User: A histidine that holds copper in the mature enzyme sits at this site on the target, lytic cellulose monooxygenase (C4-dehydrogenating) from Sordariomycetes.

Target: MKTQSVILGLVALAKGHTIFQKVSVDGVDQGQLKGLRAPDSDYPIQNVNDAAFACNKDLKHLDSTVITVPAGSKVGAWWGHVIGGAQTTNDPDNPIAPSHKGPISVYLAKFKVAEEGLSNRKWAVDNMIANNGWHYFTMPQCVAPGDYLMRVELIALHGAQMQGQAQFYMECAQIRITGSGTKTGSDLVSFPGAYKASDPGILVSIYDNTGSPYMGGKQYQIPGPSVLTC

Starting minibinder: GYLSADEKEQIDIFNELVDLYLALKRFISKNPDAGNKKNRKEVKKFIKKLKKLYKKKNLSPASKQMYKQALKKAKRYLKQQ

In silico complex, binder last:
Amino acid sequence: MKTQSVILGLVALAKGHTIFQKVSVDGVDQGQLKGLRAPDSDYPIQNVNDAAFACNKDLKHLDSTVITVPAGSKVGAWWGHVIGGAQTTNDPDNPIAPSHKGPISVYLAKFKVAEEGLSNRKWAVDNMIANNGWHYFTMPQCVAPGDYLMRVELIALHGAQMQGQAQFYMECAQIRITGSGTKTGSDLVSFPGAYKASDPGILVSIYDNTGSPYMGGKQYQIPGPSVLTC
Amino acid sequence: GYLSADEKEQIDIFNELVDLYLALKRFISKNPDAGNKKNRKEVKKFIKKLKKLYKKKNLSPASKQMYKQALKKAKRYLKQQ
């Protein structure tokens, strides 16, 4: 097979990738990369059985801060195209390429504490882009106090009609939950382990017959366990 | 491990093929008259872009499948009268 490369035009186009790289607590920005384990590379993991599926691979930014998060607080996870945010002035792929529609989910260790999928023709990714890279959730009031790795995961579904082509973006932050809660979840999962490549929220076409990426009006099934209920 | 430069390029090529296929689908949906000269010229431009991407070495099976689906849709449009 002799396929001639069209390198220059293809390399110049938007790539679409993203990195979760800082946390806010009740609107207070905790600082760039504080408490985070993050790579320099913005490329996704596509193999749900990858040994690095929990917190990503090639971690170059390792900050040992443990961020205090009161149970019940509003938590933000900040996404940016590359480390630091925009790669260039007016980066069309910052915080992520708009075509990279999909859900965002949050785990503490082995249990899910928040998720956002598709509602009213808005994906979690759409809302995150509209909020300048911030994805917000409420930390459940009932979470037991203690130190956790918080995994924030974005699944880009733009090519997910083909098995193995969903693109997973994730990083982990060290957090300390404070409060009076007693729960650590009943639907416990591991990463890898939690997902199958064939899961209906992972192997899925999000497009209608015109190419519009909102499930043709059907409900999107977010993969993984149910969110912890208080 | 690191993703190699070739592996990164293959992810990016797949993303571009998806974008082209979706743009073609939107164009055909908005321009159903396959006999219109301007419409036919635009679909031929999509085919040219698809073939440039397909010339990349060591394309993944997913990229080959995406290319073939997009090409088939474009050619089906041009066969209409």

How do they meet?

Model: All structures and outcomes here come from computational prediction, with no assay behind them. The binder's helix 1 runs past that histidine, His17, and the target's Tyr43, His158, Gln167 and Tyr207. Helix 3 rests against target Met162 and Gln165. Each variant is compared with the baseline, the best design so far.

User: What does L3F do?

Model: It is predicted to bind more weakly. In the binder's opening loop, Leu3 lies against target Tyr43. Phenylalanine also reaches target Pro44, Ile45 and Lys57, while binder Ser29 loses target Thr210. The mostly added contacts don't explain the decline.

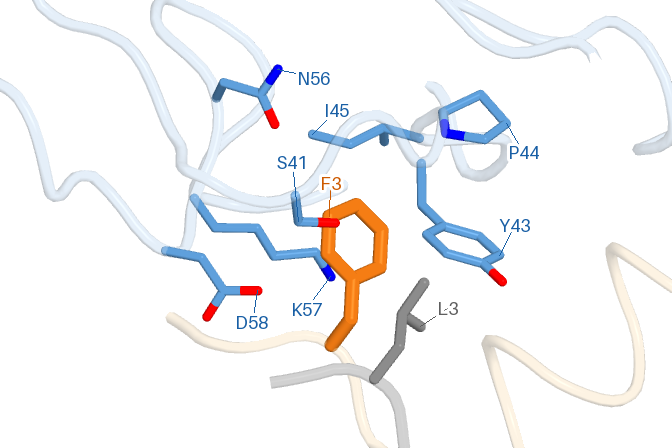
L3F near target Tyr43 and Pro44, with the old side chain gray, the new one orange and target residues blue. In every panel, a dashed line is a polar contact in that particular model; the discussion ignores those that don't recur across predictions.

User: And L22K?

Model: Predicted binding is far weaker. Leu22, on helix 1, leans on target Tyr207, whereas the lysine variant cannot be placed reliably. A positive charge may be unwelcome here.

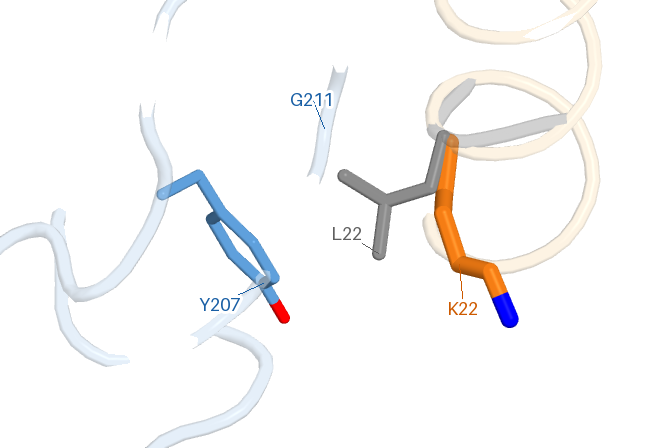
L22K laid onto the earlier pose, beside target Tyr207 and Gly211.

User: What about I11L?

Model: This variant is predicted to bind more weakly. Ile11, on helix 1, touches target Tyr43 and Pro44; leucine keeps both and adds His17. The contacts offer no clear cause, though isoleucine's branching may fit better.

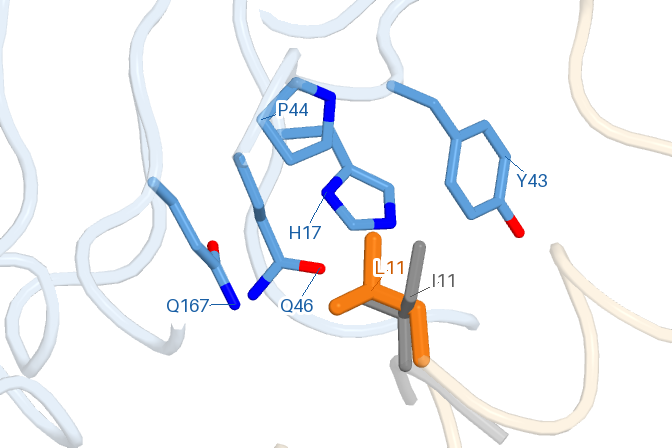
I11L among target His17, Tyr43 and Pro44.

User: How does L53M fare?

Model: Weaker binding is predicted. Leu53, on helix 2, has no consistent target contact, and the variant's placement is uncertain. Any effect might come through the binder's own packing.

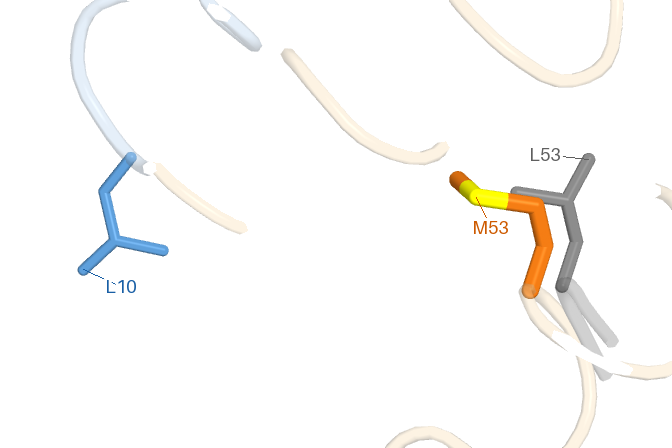
L53M with target Leu10.

User: And R26P/Y54D together?

Model: The pair is predicted to bind more weakly. Arg26 on helix 1 only grazes target Thr210, Tyr54 on helix 2 has no lasting target partner, and the variant finds no dependable position. Proline could disrupt the helix, or losing the aromatic ring could loosen the fold, but neither mutation is tested alone.

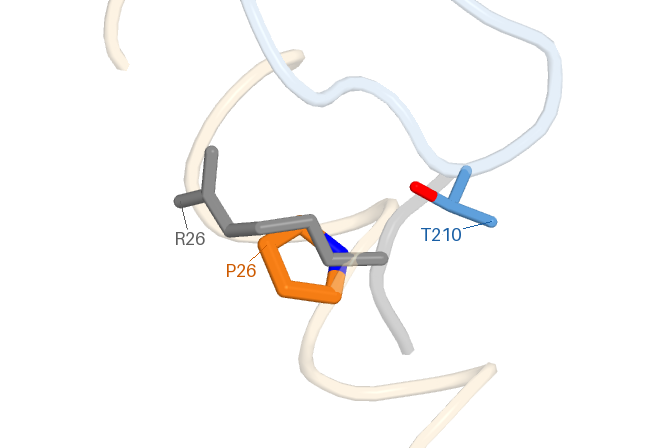
R26P near target Thr210.

User: What happens with D12Q?

Model: It is predicted to bind much more weakly. Asp12, on helix 1, hydrogen-bonds to target His17 and Tyr43 and lies against the tyrosine. With glutamine, no trustworthy arrangement emerges, which suggests that a longer, neutral amide cannot replace the short carboxylate.

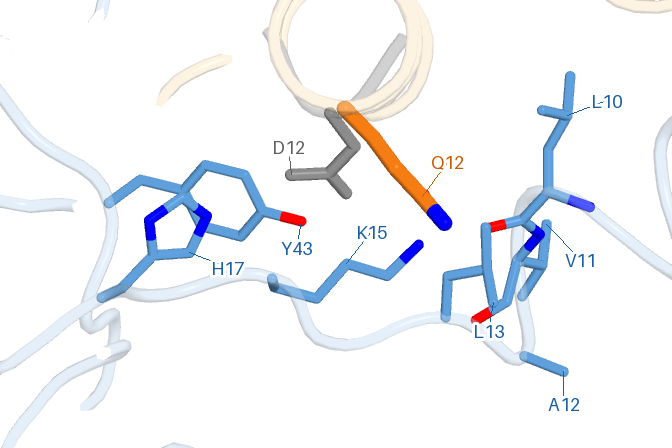
D12Q laid onto the earlier pose, near target His17 and Tyr43.

User: What about K49A?

Model: This one is predicted to bind more tightly and becomes the baseline. Lys49, on helix 2, has no stable target contact, and alanine merely brushes target Thr3. The binder shifts, however, bringing its Ala23 against target Val11 and its Phe46 against target Ile7. Removing a long, charged side chain may let this hydrophobic stretch approach.

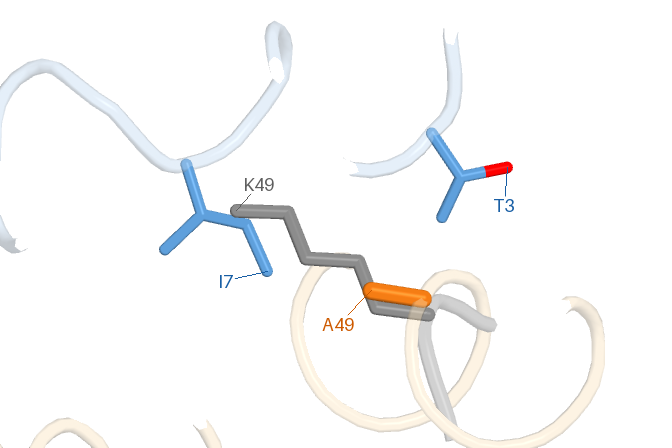
K49A with target Thr3 and Ile7.

User: And G1E?

Model: Tighter binding is predicted, so G1E joins K49A in the baseline. Gly1, in the opening loop, skims target Lys57. Glutamate sits near the similarly charged target Asp58, and binder Tyr2 loses a hydrogen bond to that residue. These contacts don't account for the gain.

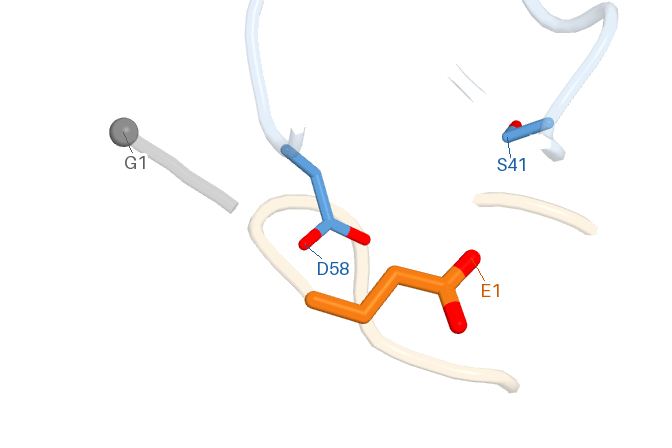
G1E near target Ser41 and Asp58, with the old binder laid onto the new pose.

User: What does K8R/N15Q do?

Model: It is predicted to bind far more weakly. On helix 1, Arg8 rests on target Tyr43 as lysine does. Binder Asn15 hydrogen-bonds to target His158 and Gln167, but glutamine keeps only His158. Binder Ile11 also loses target Pro44, and binder Asp12 and Asp19 lose hydrogen bonds. Glutamine's extra length may unsettle the helix's fit, though K8R could contribute.

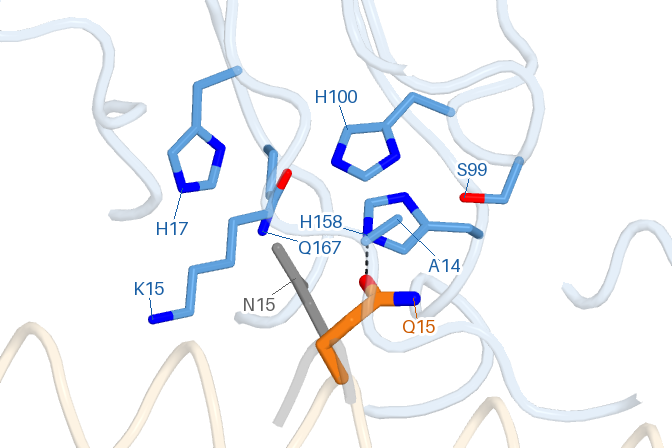
N15Q near target His17, His158 and Gln167.

User: How about K25M?

Model: Predicted binding is essentially unchanged, so the baseline stays. Lys25, on helix 1, touches target Gly211. Methionine spreads across target Asn209 and Thr210 too, but this polar loop may offer little reward for hydrophobic contact.

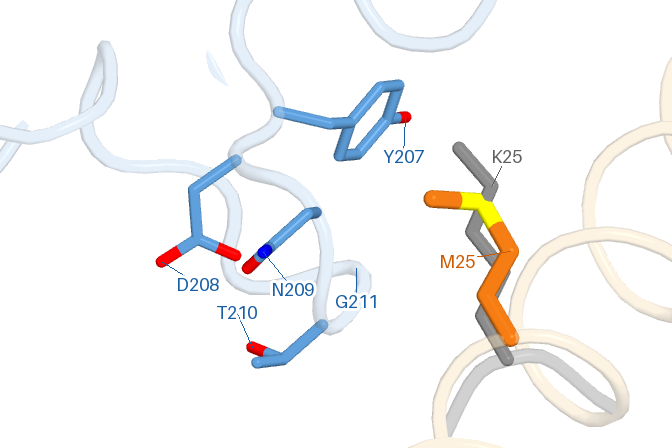
K25M beside target Asn209, Thr210 and Gly211.

User: And L22E?

Model: It is predicted to bind about as tightly and is not kept. Glutamate preserves leucine's contact with target Tyr207, while binder Arg26 gains a backbone hydrogen bond with target Thr210. Since an acid is tolerated, lysine's trouble probably goes beyond lost hydrophobicity.

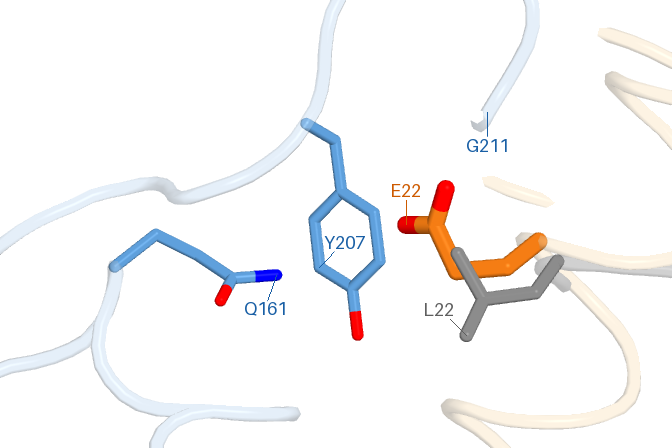
L22E near target Gln161, Tyr207 and Gly211.

User: What about E42R?

Model: The charge reversal leaves predicted binding about level, and Glu42 stays. This helix 2 glutamate grazes target Val6 and Ile7, whereas arginine lies against target Leu10. None of those side chains offers either charge a partner.

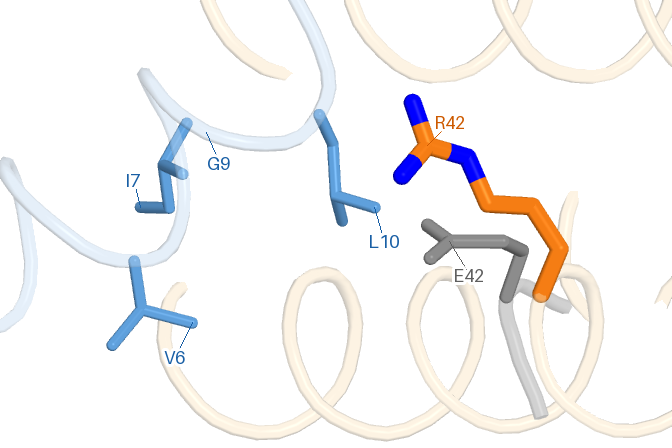
E42R with target Val6, Ile7 and Leu10.

User: How does K8G/A62I fare?

Model: Much weaker binding is predicted. Glycine gives up most of Lys8's contact with target Tyr43. On helix 3, Ala62 touches target Gln165, and isoleucine adds Met162; elsewhere, binder Lys25 loses target Gly211. Glycine may cost packing and helix stability, or isoleucine may crowd its neighbors, and the two effects cannot be separated.

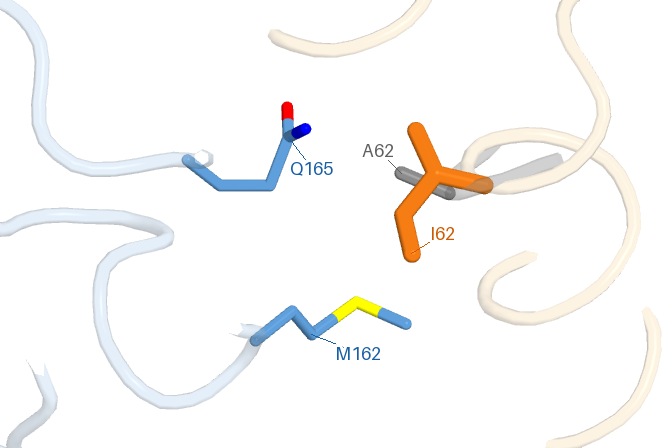
A62I beside target Met162 and Gln165.

User: And L3Y/S29N?

Model: Binding is predicted to stay about the same, so neither is carried forward. Binder Tyr3 keeps leucine's contact with target Tyr43 and adds hydrogen bonds to the target backbone at Pro44 and Ile45. On helix 1, Asn29 touches target Thr210 as serine does. Binder Asp19 and Lys25 lose target Ser99 and Gly211 respectively, perhaps offsetting the gains.

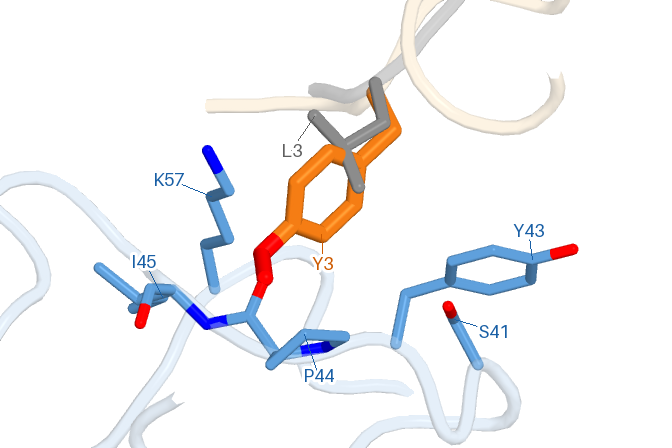
L3Y near target Tyr43, Pro44 and Ile45.

User: What does F14Y/N15D do?

Model: The pair is predicted to bind more tightly, and both enter the baseline. On helix 1, Tyr14 keeps phenylalanine's packing against target Gly159, Met162 and Gln165 and adds a hydrogen bond to the Gly159 backbone. Asp15, similar in size to asparagine, retains the bonds to target His158 and Gln167.

Binder Lys25 and Arg26 gain hydrogen bonds to the target backbone at Asp208 and Gly211, while binder Asp12 and Asp19 lose theirs to target His17 and Ser99. The new hydroxyl, the new charge or both could be responsible for the improvement.

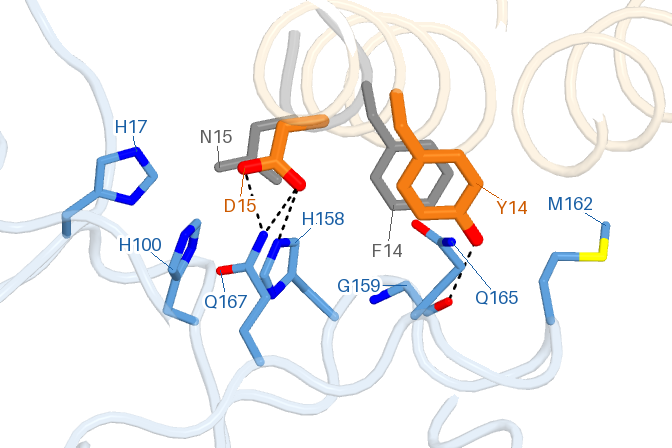
F14Y/N15D with target His158, Gly159, Met162 and Gln167.

User: And D15Y?

Model: This variant is predicted to bind far more weakly. Tyrosine trades aspartate's hydrogen bonds to target His158 and Gln167 for packing and a bond to the backbone of target Gln165. Binder Asp12 also loses its hold on target Tyr43. As with glutamine, the side chain seems too long for this spot.

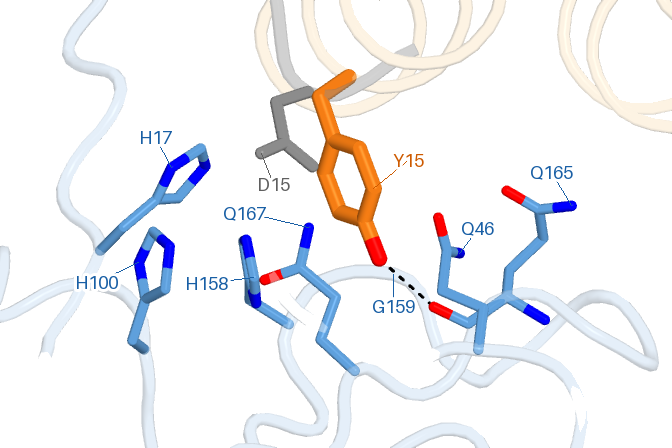
D15Y among target His158, Gly159, Gln165 and Gln167.

User: Which design comes out best overall?

Model: The one carrying G1E/F14Y/N15D/K49A. It is predicted to bind far more tightly than the start, with a confidently modelled interface.

Final sequence: EYLSADEKEQIDIYDELVDLYLALKRFISKNPDAGNKKNRKEVKKFIKALKKLYKKKNLSPASKQMYKQALKKAKRYLKQQ

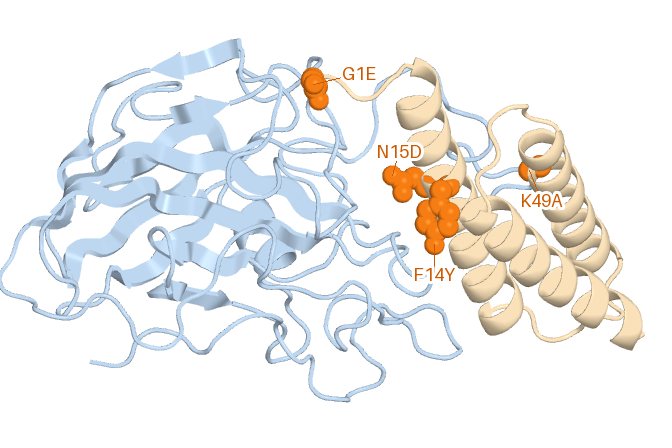
The final complex, with the target pale blue, the binder pale orange and the G1E/F14Y/N15D/K49A side chains as orange spheres.

User: What does this target want from a binder?

Model: The predictions favor a helix with short polar side chains at its center: binder Asp12 for target Tyr43, and Asp15 for target His158 and Gln167. They favor Asp15 paired with Tyr14, whose ring packs while it hydrogen-bonds to target Gly159. Binder Leu3, Lys8 and Ile11 supply aliphatic packing around target Tyr43, and binder Ala62, Gln65 and Met66 cover target Met162 and Gln165. Binder position 22 accepts leucine or glutamate against target Tyr207. At the edges, alanine at 49 and glutamate at 1 are favored, for less clear reasons.

They argue against bulk at binder position 15, glutamine at 12, lysine at 22, and even the conservative L3F, I11L and L53M. Helical glycine and proline are suspect, though each appears only alongside another mutation. Extra contacts alone do not reliably bring tighter predicted binding.